# Mutating an antibody Fv against a Bacillaceae Rad52/22 family protein

The target is a Rad52/22 family double-strand break repair protein from Bacillaceae.

Target sequence: MEGRTFESILQQLQEAFPEEVVRKRKINDKVTYSYIEVDHYVERLNHVAGNTWSWLLQKEPVLYDKEVLVIGTLDIMGAKRDGIGTAPLKKQNGAATNLKYAIRSASQDALRDACDLFGMGWKNLKHVKKPREGTTLSSNSPTCQKCKTPIPDNQLEWLQKNRINLYFCENCVPAHLRK

Starting Fv, with heavy (HC) and light (LC) chains each numbered sequentially: VH: QVQLVQSGAEVKKPGSSVKVSCKASGGSVSVNLIGWVRQAPGQGLEWVGSVYINVGTTNYARKFQGRVTITADKSSNIAYMELTSLRFEDTAVYYCARAFLRILDPVNFHLSSTLRVWGQGTTVTVSS VL: QSALTQPPSASGSPGQSVTISCTGTYNDAGFMDSVSWYQQHAGKVPKLMIFEVSKRASGVPDRFSGSKSGNTASLTVSGLQAEDEADYYCSSYADSLDIFVFGGGTKLTVL

Structure prediction before any mutation:
């Protein structure tokens, strides 16, 4: 009991995952995104944090025309961090045909996103993508909530101009916000 | 503060059709899912079907499959339930209700739904 | 038959506690974890009282409580009052089938 501080739990959560659990997903022909299945994050949360973690949706899933959005809060020993997930909808004859799958996929994506805010998976995923050379970045520069790369000043200005209160890089901005 | 307002009472003959409307108003939150529940005189609550207003997905109770059509007008936040080939036993109060979606289980991601806001009901009487 | 079974009636005197049962026949994991309870006074629309087994809806008095053991959910009304006389329905959402299920209802009489 007394040896389970938040810092010690966080260090254990941040341990590398086995490399065989890292998956790759192509967004298009030129962009590949690495991730870890949510099952591995949950297994580690249970093993390391036991009954001291919880996951709660802030509101019901938001159903847009072409996508689902989920926002949840991961609580580990009282430390709270929000995760955001999205998933595309497929339609046939004017009705979404993959709705339940999209809701579950977005929810899993949100939980992974929150886990990343606690540093889980960083040893497997962060070294895959590095900041671009020539970009003016400081140690205080915000990072994308999804991919964790530093956000350039021009993208920060775009977010502010469009009244987006969350930090997204150009590649990770949810589709409903890109008008 | 979401409110659901339904269309007025209807008297119909057997073999005809009825279309009941349900308009969501008030509050700032978009309405995701509208369920339809009926109650025959002296009987319990019976689910008829539902529609996800923004994305068009519908589900019907097996008992009503083929006789019920549930639709929605996304721009006006109105759901409709149409029941065809009416029978005397279709005499009932028809309620619409706003369903709230919840994800209960982070491992299995079990989807749950509850009917939190109810319309005032629409009495449909089928008589000759 | 409904996948949720309730007794047709229950009764109690003012100040007593009454428990209404709701037994499920689905074996789906989580089906009984999403049970809701609705109160309906004669001639009125149903009102959500309890959701997700034990969570009270906004404005519902503490004397209404919910619990679950195995495949049976229970609604307990303590400190029974005259206005508690109503029909009570349990309900759940069968996620795998994407349907709502209602129990047959229990008429609660306050003696």
């Amino acid at each position: 009991m007394e040896g389970r501080t938040f810092e010690s739990i966080l260090q254990q959560l941040q341990e590398a995952f086995p490399e065989e659990v890292v998956r790759k997903r192509k967004i298009n022909d030129k962009v590949t995104y690495s991730y870890i299945e949510v099952d591995h994050y949950v297994e580690r949360l249970n093993h390391v944090a036991g009954n001291t973690w919880s996951w709660l949706l802030q509101k019901e899933p938001v159903l847009y025309d072409k996508e689902v959005l989920v926002i949840g809060t991961l609580d580990i020993m009282g430390a709270k961090r929000d995760g955001i997930g999205t998933a595309p909808l497929k339609k046939q004859n004017g009705a979404a045909t993959n709705l339940k799958y999209a809701i579950r996929s977005a929810s899993q994506d949100a939980l992974r996103d929150a886990c990343d805010l606690f540093g889980m998976g960083w040893k497997n995923l962060k070294h895959v993508k590095k900041p671009r050379e020539g970009t003016t970045l400081s140690s205080n520069s915000p990072t994308c909530q999804k991919c964790k790369t530093p956000i350039p000043d021009n993208q920060l200005e775009w977010l502010q101009k469009n009244r987006i209160n969350l930090y997204f890089c150009e590649n990770c901005v949810p589709a409903h916000l890109r008008k | 503060q979401v409110q659901l307002v339904q269309s007025g009472a209807e008297v119909k003959k057997p073999g005809s059709s009825v279309k009941v409307s349900c308009k969501a108003s008030g509050g700032s939150v978009s309405v995701n899912l509208i369920g339809w529940v009926r109650q025959a005189p002296g009987q319990g609550l019976e689910w008829v079907g539902s529609v996800y207003i923004n994305v068009g997905t519908t589900n019907y109770a097996r008992k009503f499959q083929g006789r019920v059509t549930i639709t929605a007008d996304k721009s006006s936040n109105i759901a409709y339930m149409e029941l065809t080939s009416l029978r005397f036993e279709d005499t009932a109060v028809y309620y619409c209700a706003r369903a709230f979606l919840r994800i209960l289980d982070p491992v299995n991601f079990h989807l749950s739904s509850t009917l939190r806001v109810w319309g005032q009901g629409t009495t449909v009487t089928v008589s000759s | 038959q409904s996948a949720l079974t309730q007794p047709p009636s229950a009764s109690g005197s003012p100040g007593q506690s009454v428990t209404i049962s709701c037994t499920g026949t689905y074996n789906d994991a989580g089906f009984m974890d999403s049970v809701s309870w609705y109160q309906q006074h004669a001639g009125k629309v149903p009102k959500l009282m309890i959701f997700e087994v034990s969570k009270r809806a906004s404005g519902v008095p503490d004397r209404f409580s919910g619990s679950k053991s195995g495949n049976t959910a229970s609604l307990t009304v303590s400190g029974l009052q005259a206005e508690d006389e109503a029909d009570y329905y349990c309900s759940s959402y069968a996620d795998s089938l994407d349907i709502f299920v209602f129990g047959g209802g229990t008429k609660l009489t306050v003696l």

Every structure and every effect on binding described here comes from computation rather than experiment.

## HC G56->W / HC F109->L / LC S96->A

This candidate is predicted to bind worse than the starting design. HC F109 lies against the target's helical R104, S107 and Q108. Leucine gains a backbone hydrogen bond to R104 but loses S107, perhaps because it covers less surface than a ring. HC W56 and LC A96 remain peripheral, and HC K74 loses its salt bridge to target D65.

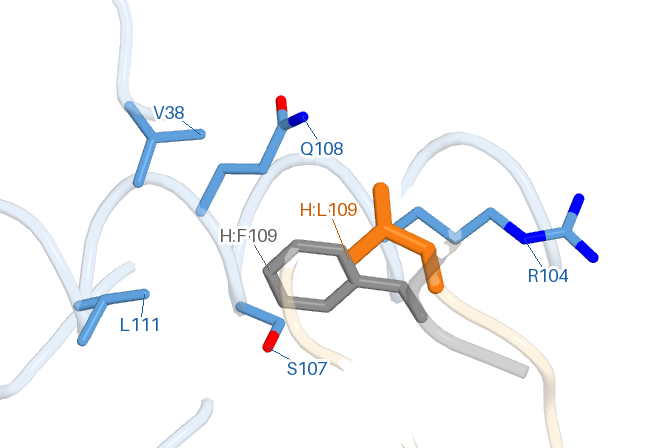
HC F109->L, with the old side chain in gray, the new one in orange, and target V38, R104, S107, Q108 and L111 in blue. Each close-up shows one of several predicted models, with close polar atoms joined by dashes; the text counts only contacts that most of the models share.

## HC F100->G / HC F109->Y / LC S96->T

Predicted affinity falls. HC Y109 keeps the phenylalanine's contacts and adds target V38, so there is no obvious local fault. HC G100, like its predecessor, only grazes target E60, and LC T96 drifts from target K100. Farther away, HC N32 and N54 let go of target L63. Glycine may loosen CDR-H3, although these mutations cannot be judged separately.

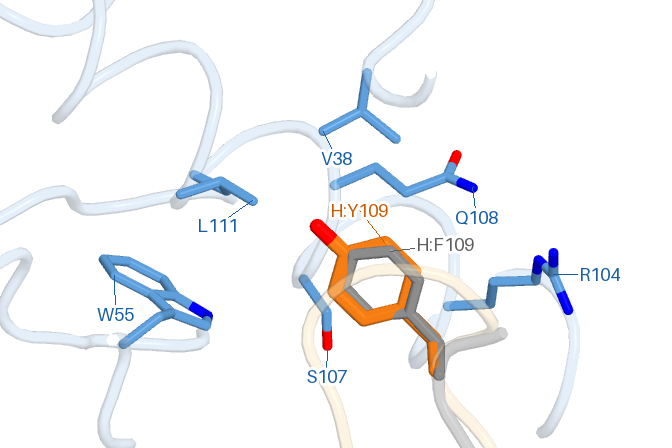
HC F109->Y beside target V38, W55, R104, S107, Q108 and L111.

## HC Y52->K / LC D95->E

This pair is predicted to impair binding severely, and the complex cannot be modelled reliably. In the running best, HC Y52 covers the target's hydrophobic L63 and L99, while LC D95 holds target K100 through a salt bridge and a backbone hydrogen bond. Lysine would put charge against the leucines, and the longer glutamate could misalign the salt bridge. Either might be responsible.

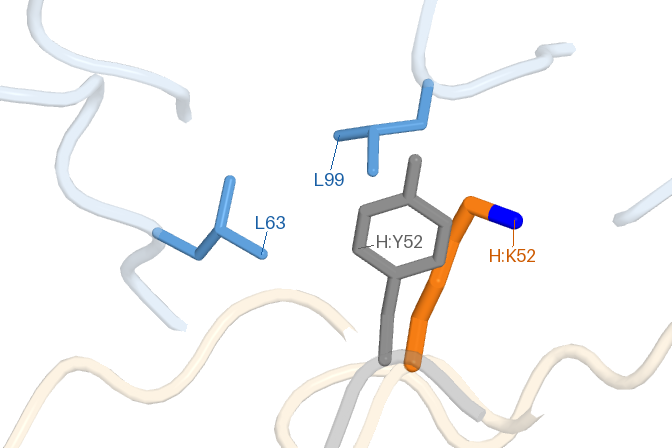
HC Y52->K with target L63 and L99.

## HC Y52->V / HC G56->R / LC S96->L

The calculation disfavors this combination. HC V52 still meets target L99 but no longer L63, which suggests that hydrophobicity needs enough reach here. HC R56 and LC L96 add bulk without finding firm partners. HC V31 picks up target L63, while HC N32 loses that contact and its hydrogen bonds to target E60 and P61.

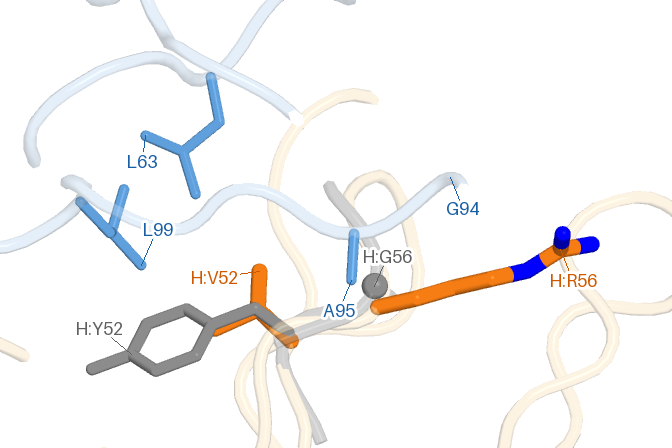
HC Y52->V / HC G56->R near target L63, G94, A95 and L99.

## HC N32->I / HC T57->Y / LC D98->W

This candidate is predicted to bind much worse. HC N32 hydrogen-bonds to target E60 and the P61 backbone, which an isoleucine side chain cannot do. HC Y57 trades threonine's hydrogen bond to the target A96 backbone for nonpolar contact with A96 and L99, and nearby HC V55 also releases A96. LC W98 adds target L99 to its K100 contact, but the extra packing apparently cannot repay these losses.

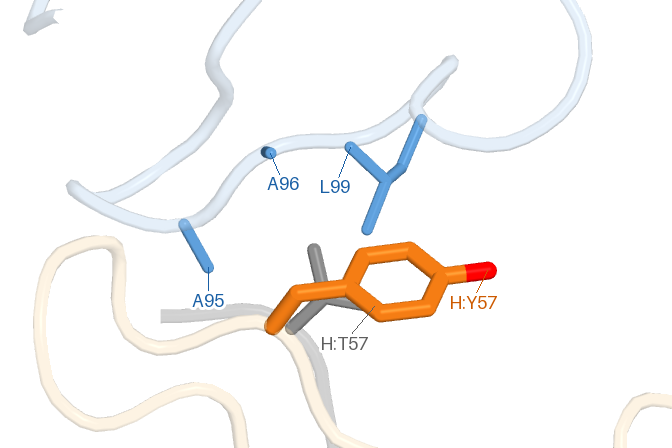
HC T57->Y next to target A95, A96 and L99.

## HC G56->H / HC L101->Y / HC F109->H

These mutations are predicted to impair binding. HC H56 settles against target A95, and HC H109 hydrogen-bonds to target Q108 while giving up S107. HC Y101 only skims target P61. Meanwhile, the links from HC N32 to target E60 and from HC K74 to target D65 disappear, so the local gains come with losses elsewhere.

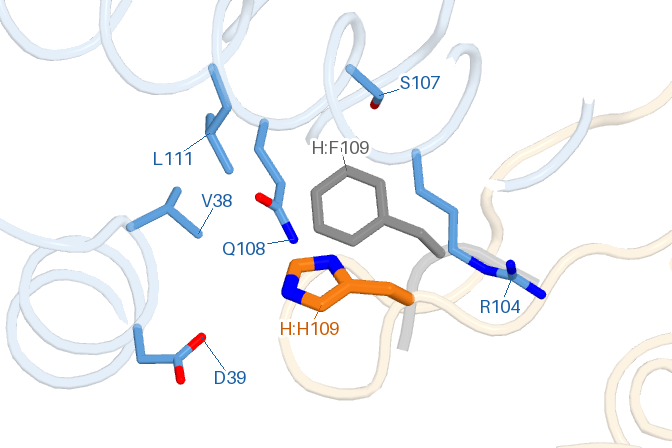
HC F109->H among target V38, D39, R104, S107, Q108 and L111.

## HC V55->Y / HC T57->S

Predicted affinity drops sharply, and no dependable binding mode emerges. In the running best, HC V55 nestles among target L63, L89, A96 and L99 and shares a backbone hydrogen bond with A96. Tyrosine is plausibly too large for that space. Serine retains the hydroxyl of HC T57, making it the milder change chemically, though it is not tested alone.

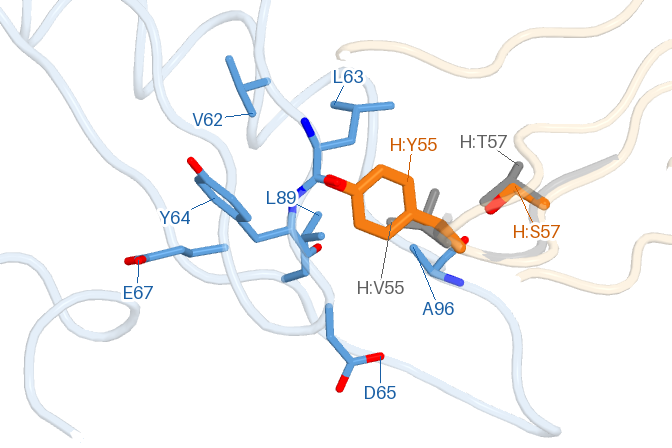
HC V55->Y / HC T57->S laid onto the earlier design's pose, near target V62, L63, Y64, D65, E67, L89 and A96.

## HC T57->F / HC F109->L

The calculation strongly disfavors this pair and cannot place the antibody with confidence. HC L109 was compatible with a defined complex in the first candidate, so suspicion falls more on HC F57. Its ring cannot replace threonine's hydrogen bond to the target A96 backbone and may crowd that loop.

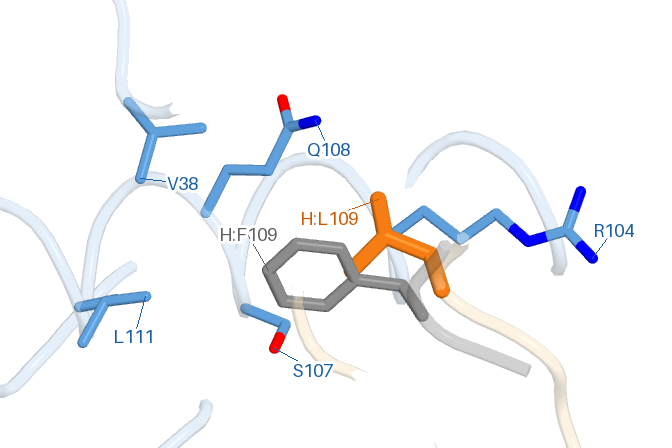
HC F109->L with target V38, R104, S107, Q108 and L111.

## HC N32->R / HC G56->N / LC S96->Q

The resulting Fv is predicted to bind worse. Arginine might seem a natural partner for target E60, yet HC R32 makes no lasting contact, forfeiting asparagine's hold on target E60, P61 and L63. Opposite charges pair only when geometry allows. HC N56 and LC Q96 stay at the margins, near target G94 and A95 and near target K100, respectively.

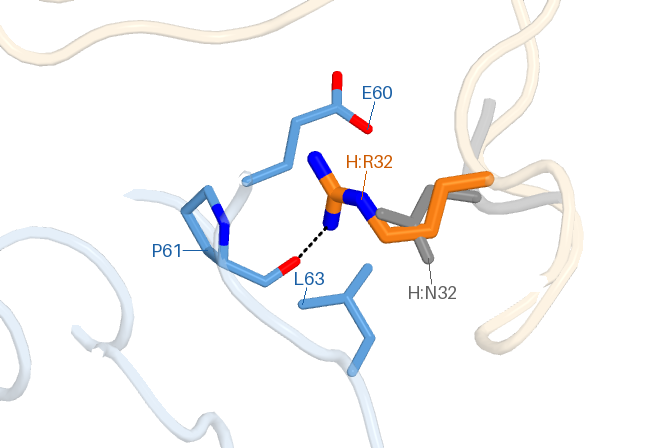
HC N32->R alongside target E60, P61 and L63.

## HC S28->V / HC T57->E

Here predicted affinity falls steeply. HC position 28 stays off the target with either side chain. HC E57 hydrogen-bonds to the backbone of target L99 instead of A96, and HC N32 detaches from target E60, P61 and L63. The longer, charged side chain may shift how the heavy chain sits, suggesting that the choice of hydrogen-bond partner matters.

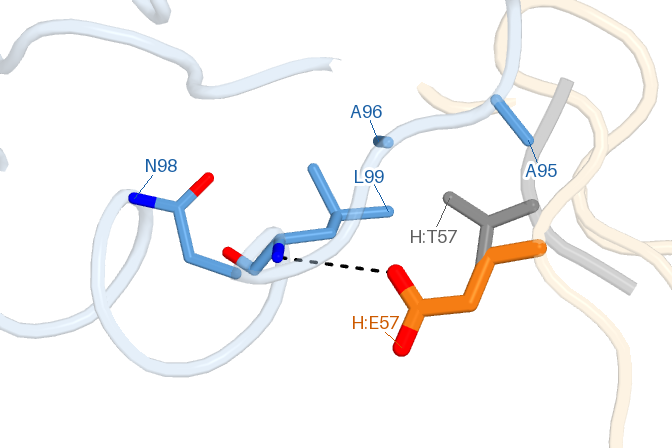
HC T57->E near target A95, A96, N98 and L99.

## HC V107->P / HC L111->F / LC D98->E

This candidate is predicted to bind better and becomes the running best. In CDR-H3, HC P107 extends valine's contact with target V42 to V38 and D39 on the same helix, and its ring may stiffen the loop. HC F111 keeps target K100 and I103, and LC E98 stays against K100. The gain belongs to the set as a whole.

CDR-H1 also rearranges. HC N32 disengages, while HC V31 meets target E60 and forms a backbone hydrogen bond with P61. The asparagine's contacts therefore seem replaceable.

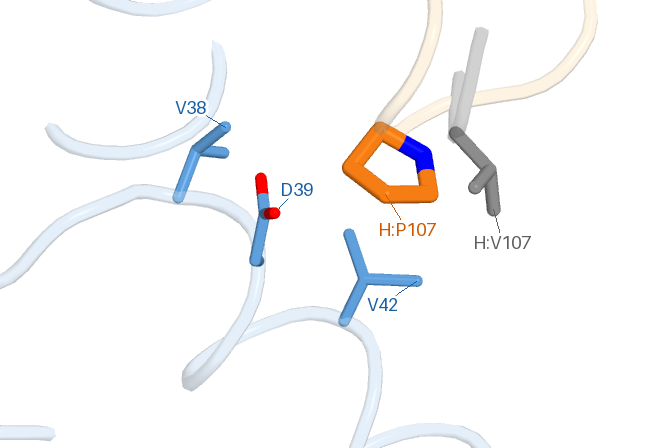
HC V107->P with target V38, D39 and V42.

## HC R102->Q / HC I103->V / HC L115->M

The calculation favors these mutations, and all are carried forward. Where HC R102 only brushed target L56, glutamine rests against L56 and L57 and hydrogen-bonds to the L57 backbone. A shorter, neutral side chain may suit this strand. HC V103 keeps target L57 but gives up target P61 and I103, and HC M115 lies off the interface. HC V29 newly engages target V62 and the L63 backbone.

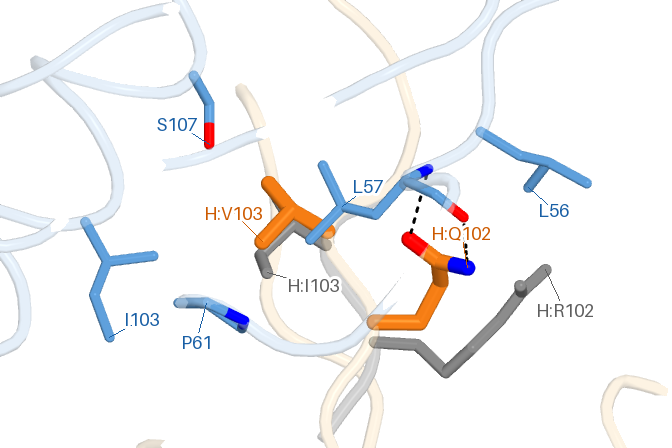
HC I103->V / HC R102->Q beside target L56, L57, P61, I103 and S107.

## HC T57->V / HC P107->Y

This pair is predicted to bind far worse than the running best. Valine has threonine's shape without its hydroxyl, so HC V57 touches target A96 and L99 but loses the hydrogen bond. HC Y107 retains target D39 and V42, while neighboring HC P106 slips off target L111. Both the missing hydroxyl and a less constrained CDR-H3 could contribute.

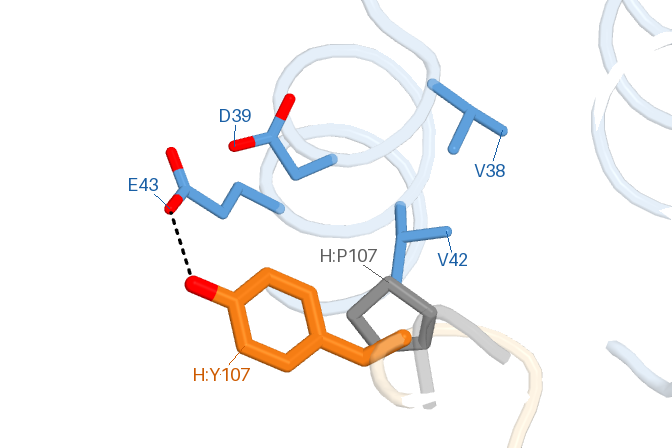
HC P107->Y against target V38, D39, V42 and E43.

## HC S30->P / HC Q102->R / HC V103->L

The predicted loss of affinity is large. HC P30 cannot make serine's hydrogen bond to target E60, and HC V29 and V31 lose their backbone bonds to target L63 and P61, as if proline distorts CDR-H1. Restoring HC R102 removes the contacts with target L56 and L57, and HC L103 also leaves L57. Both loops loosen, so blame cannot be assigned to one mutation.

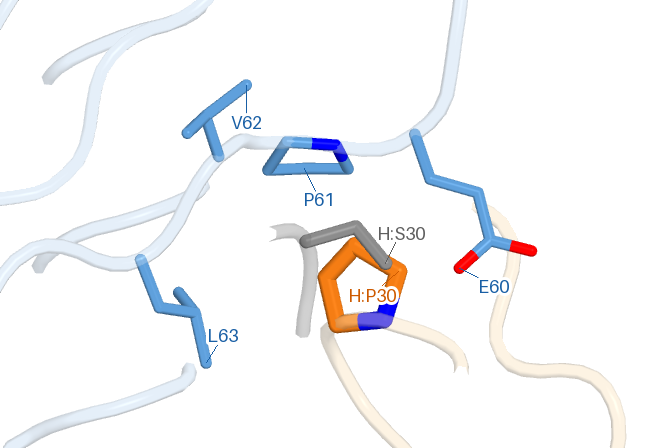
HC S30->P near target E60, P61, V62 and L63.

## HC S28->T / HC V29->G / HC T57->N

Predicted binding is essentially unchanged, and the running best stands. HC N57 preserves the hydrogen bond to the target A96 backbone and touches A96 and L99, supporting the idea that this bond matters. HC G29 loses target V62 but keeps its backbone bond to L63, and HC T28 remains unengaged. Hydrogen bonds from HC S30 and V55 lapse with no evident net cost.

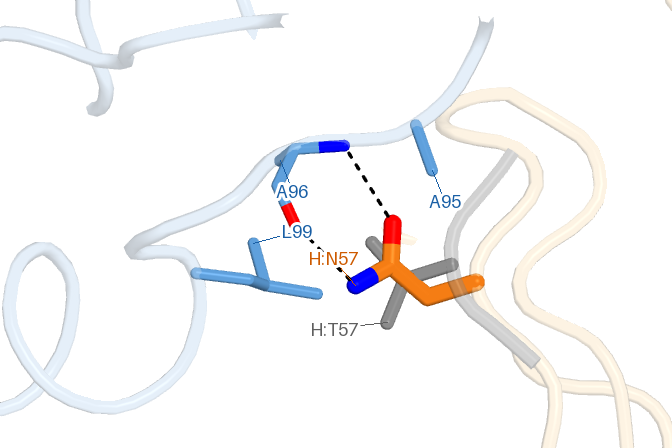
HC T57->N with target A95, A96 and L99.

## HC N54->D / HC Q102->N

This pair is predicted to improve binding and joins the running best. HC D54 loses asparagine's faint contact with target L63. HC N102 only grazes target L57, surrendering glutamine's packing and hydrogen bond, and HC V29 loses its backbone bond to target L63. The contacts do not explain the gain, but they suggest that glutamine's bond is dispensable.

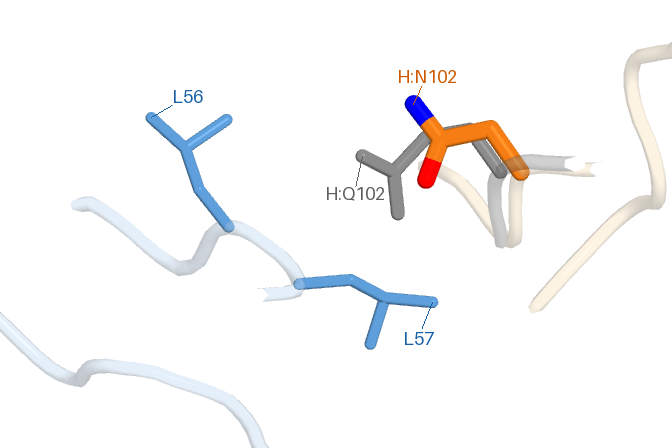
HC Q102->N beside target L56 and L57.

## The resulting design

The best design overall carries HC N54->D / HC R102->N / HC I103->V / HC V107->P / HC L111->F / HC L115->M / LC D98->E. It is predicted to bind far better than the starting Fv, with a confidently modelled interface.

Final sequence: VH: QVQLVQSGAEVKKPGSSVKVSCKASGGSVSVNLIGWVRQAPGQGLEWVGSVYIDVGTTNYARKFQGRVTITADKSSNIAYMELTSLRFEDTAVYYCARAFLNVLDPPNFHFSSTMRVWGQGTTVTVSS VL: QSALTQPPSASGSPGQSVTISCTGTYNDAGFMDSVSWYQQHAGKVPKLMIFEVSKRASGVPDRFSGSKSGNTASLTVSGLQAEDEADYYCSSYADSLEIFVFGGGTKLTVL

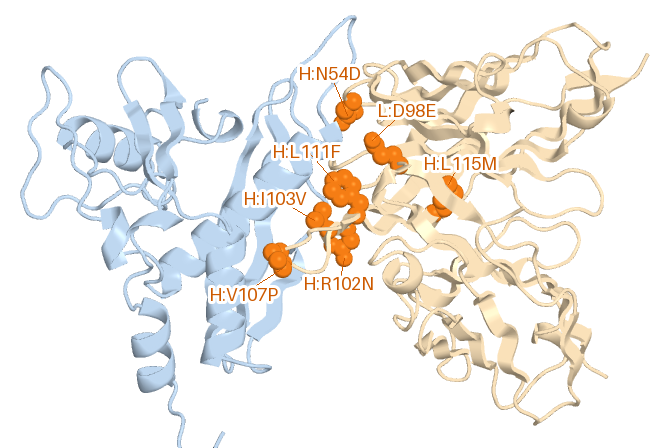
The whole final complex, with the target in pale blue, the binder in pale orange, and side chains that differ from the start as orange spheres.

## What this target wants from a binder

The predictions favor a largely nonpolar CDR-H3. HC V103 and P106 cover the target's strand residues L57, W53 and W55, while HC P107 meets target D39 and V42. HC F109 and F111 spread their rings along the target helix running from K100 to L111.

In CDR-H2, the favored pattern is aromatic HC Y52 against target L99, compact HC V55 among target L63, A96 and L99, and threonine or asparagine at HC 57 to hydrogen-bond to the target A96 backbone.

Charged partners complete the modelled interface, with LC D95 pairing with target K100 and R104, and HC R98 with target E60. HC S30 also hydrogen-bonds to E60, and the HC V31 backbone to target P61.

The calculations lean against hydrophobic or acidic residues at HC 57, lysine or valine at HC 52, tyrosine at HC 55, proline at HC 30 and arginine at HC 102. No candidate that enlarges HC G56 or replaces HC F109 or LC S96 is favored. Because mutations always come in groups, these preferences remain inferences.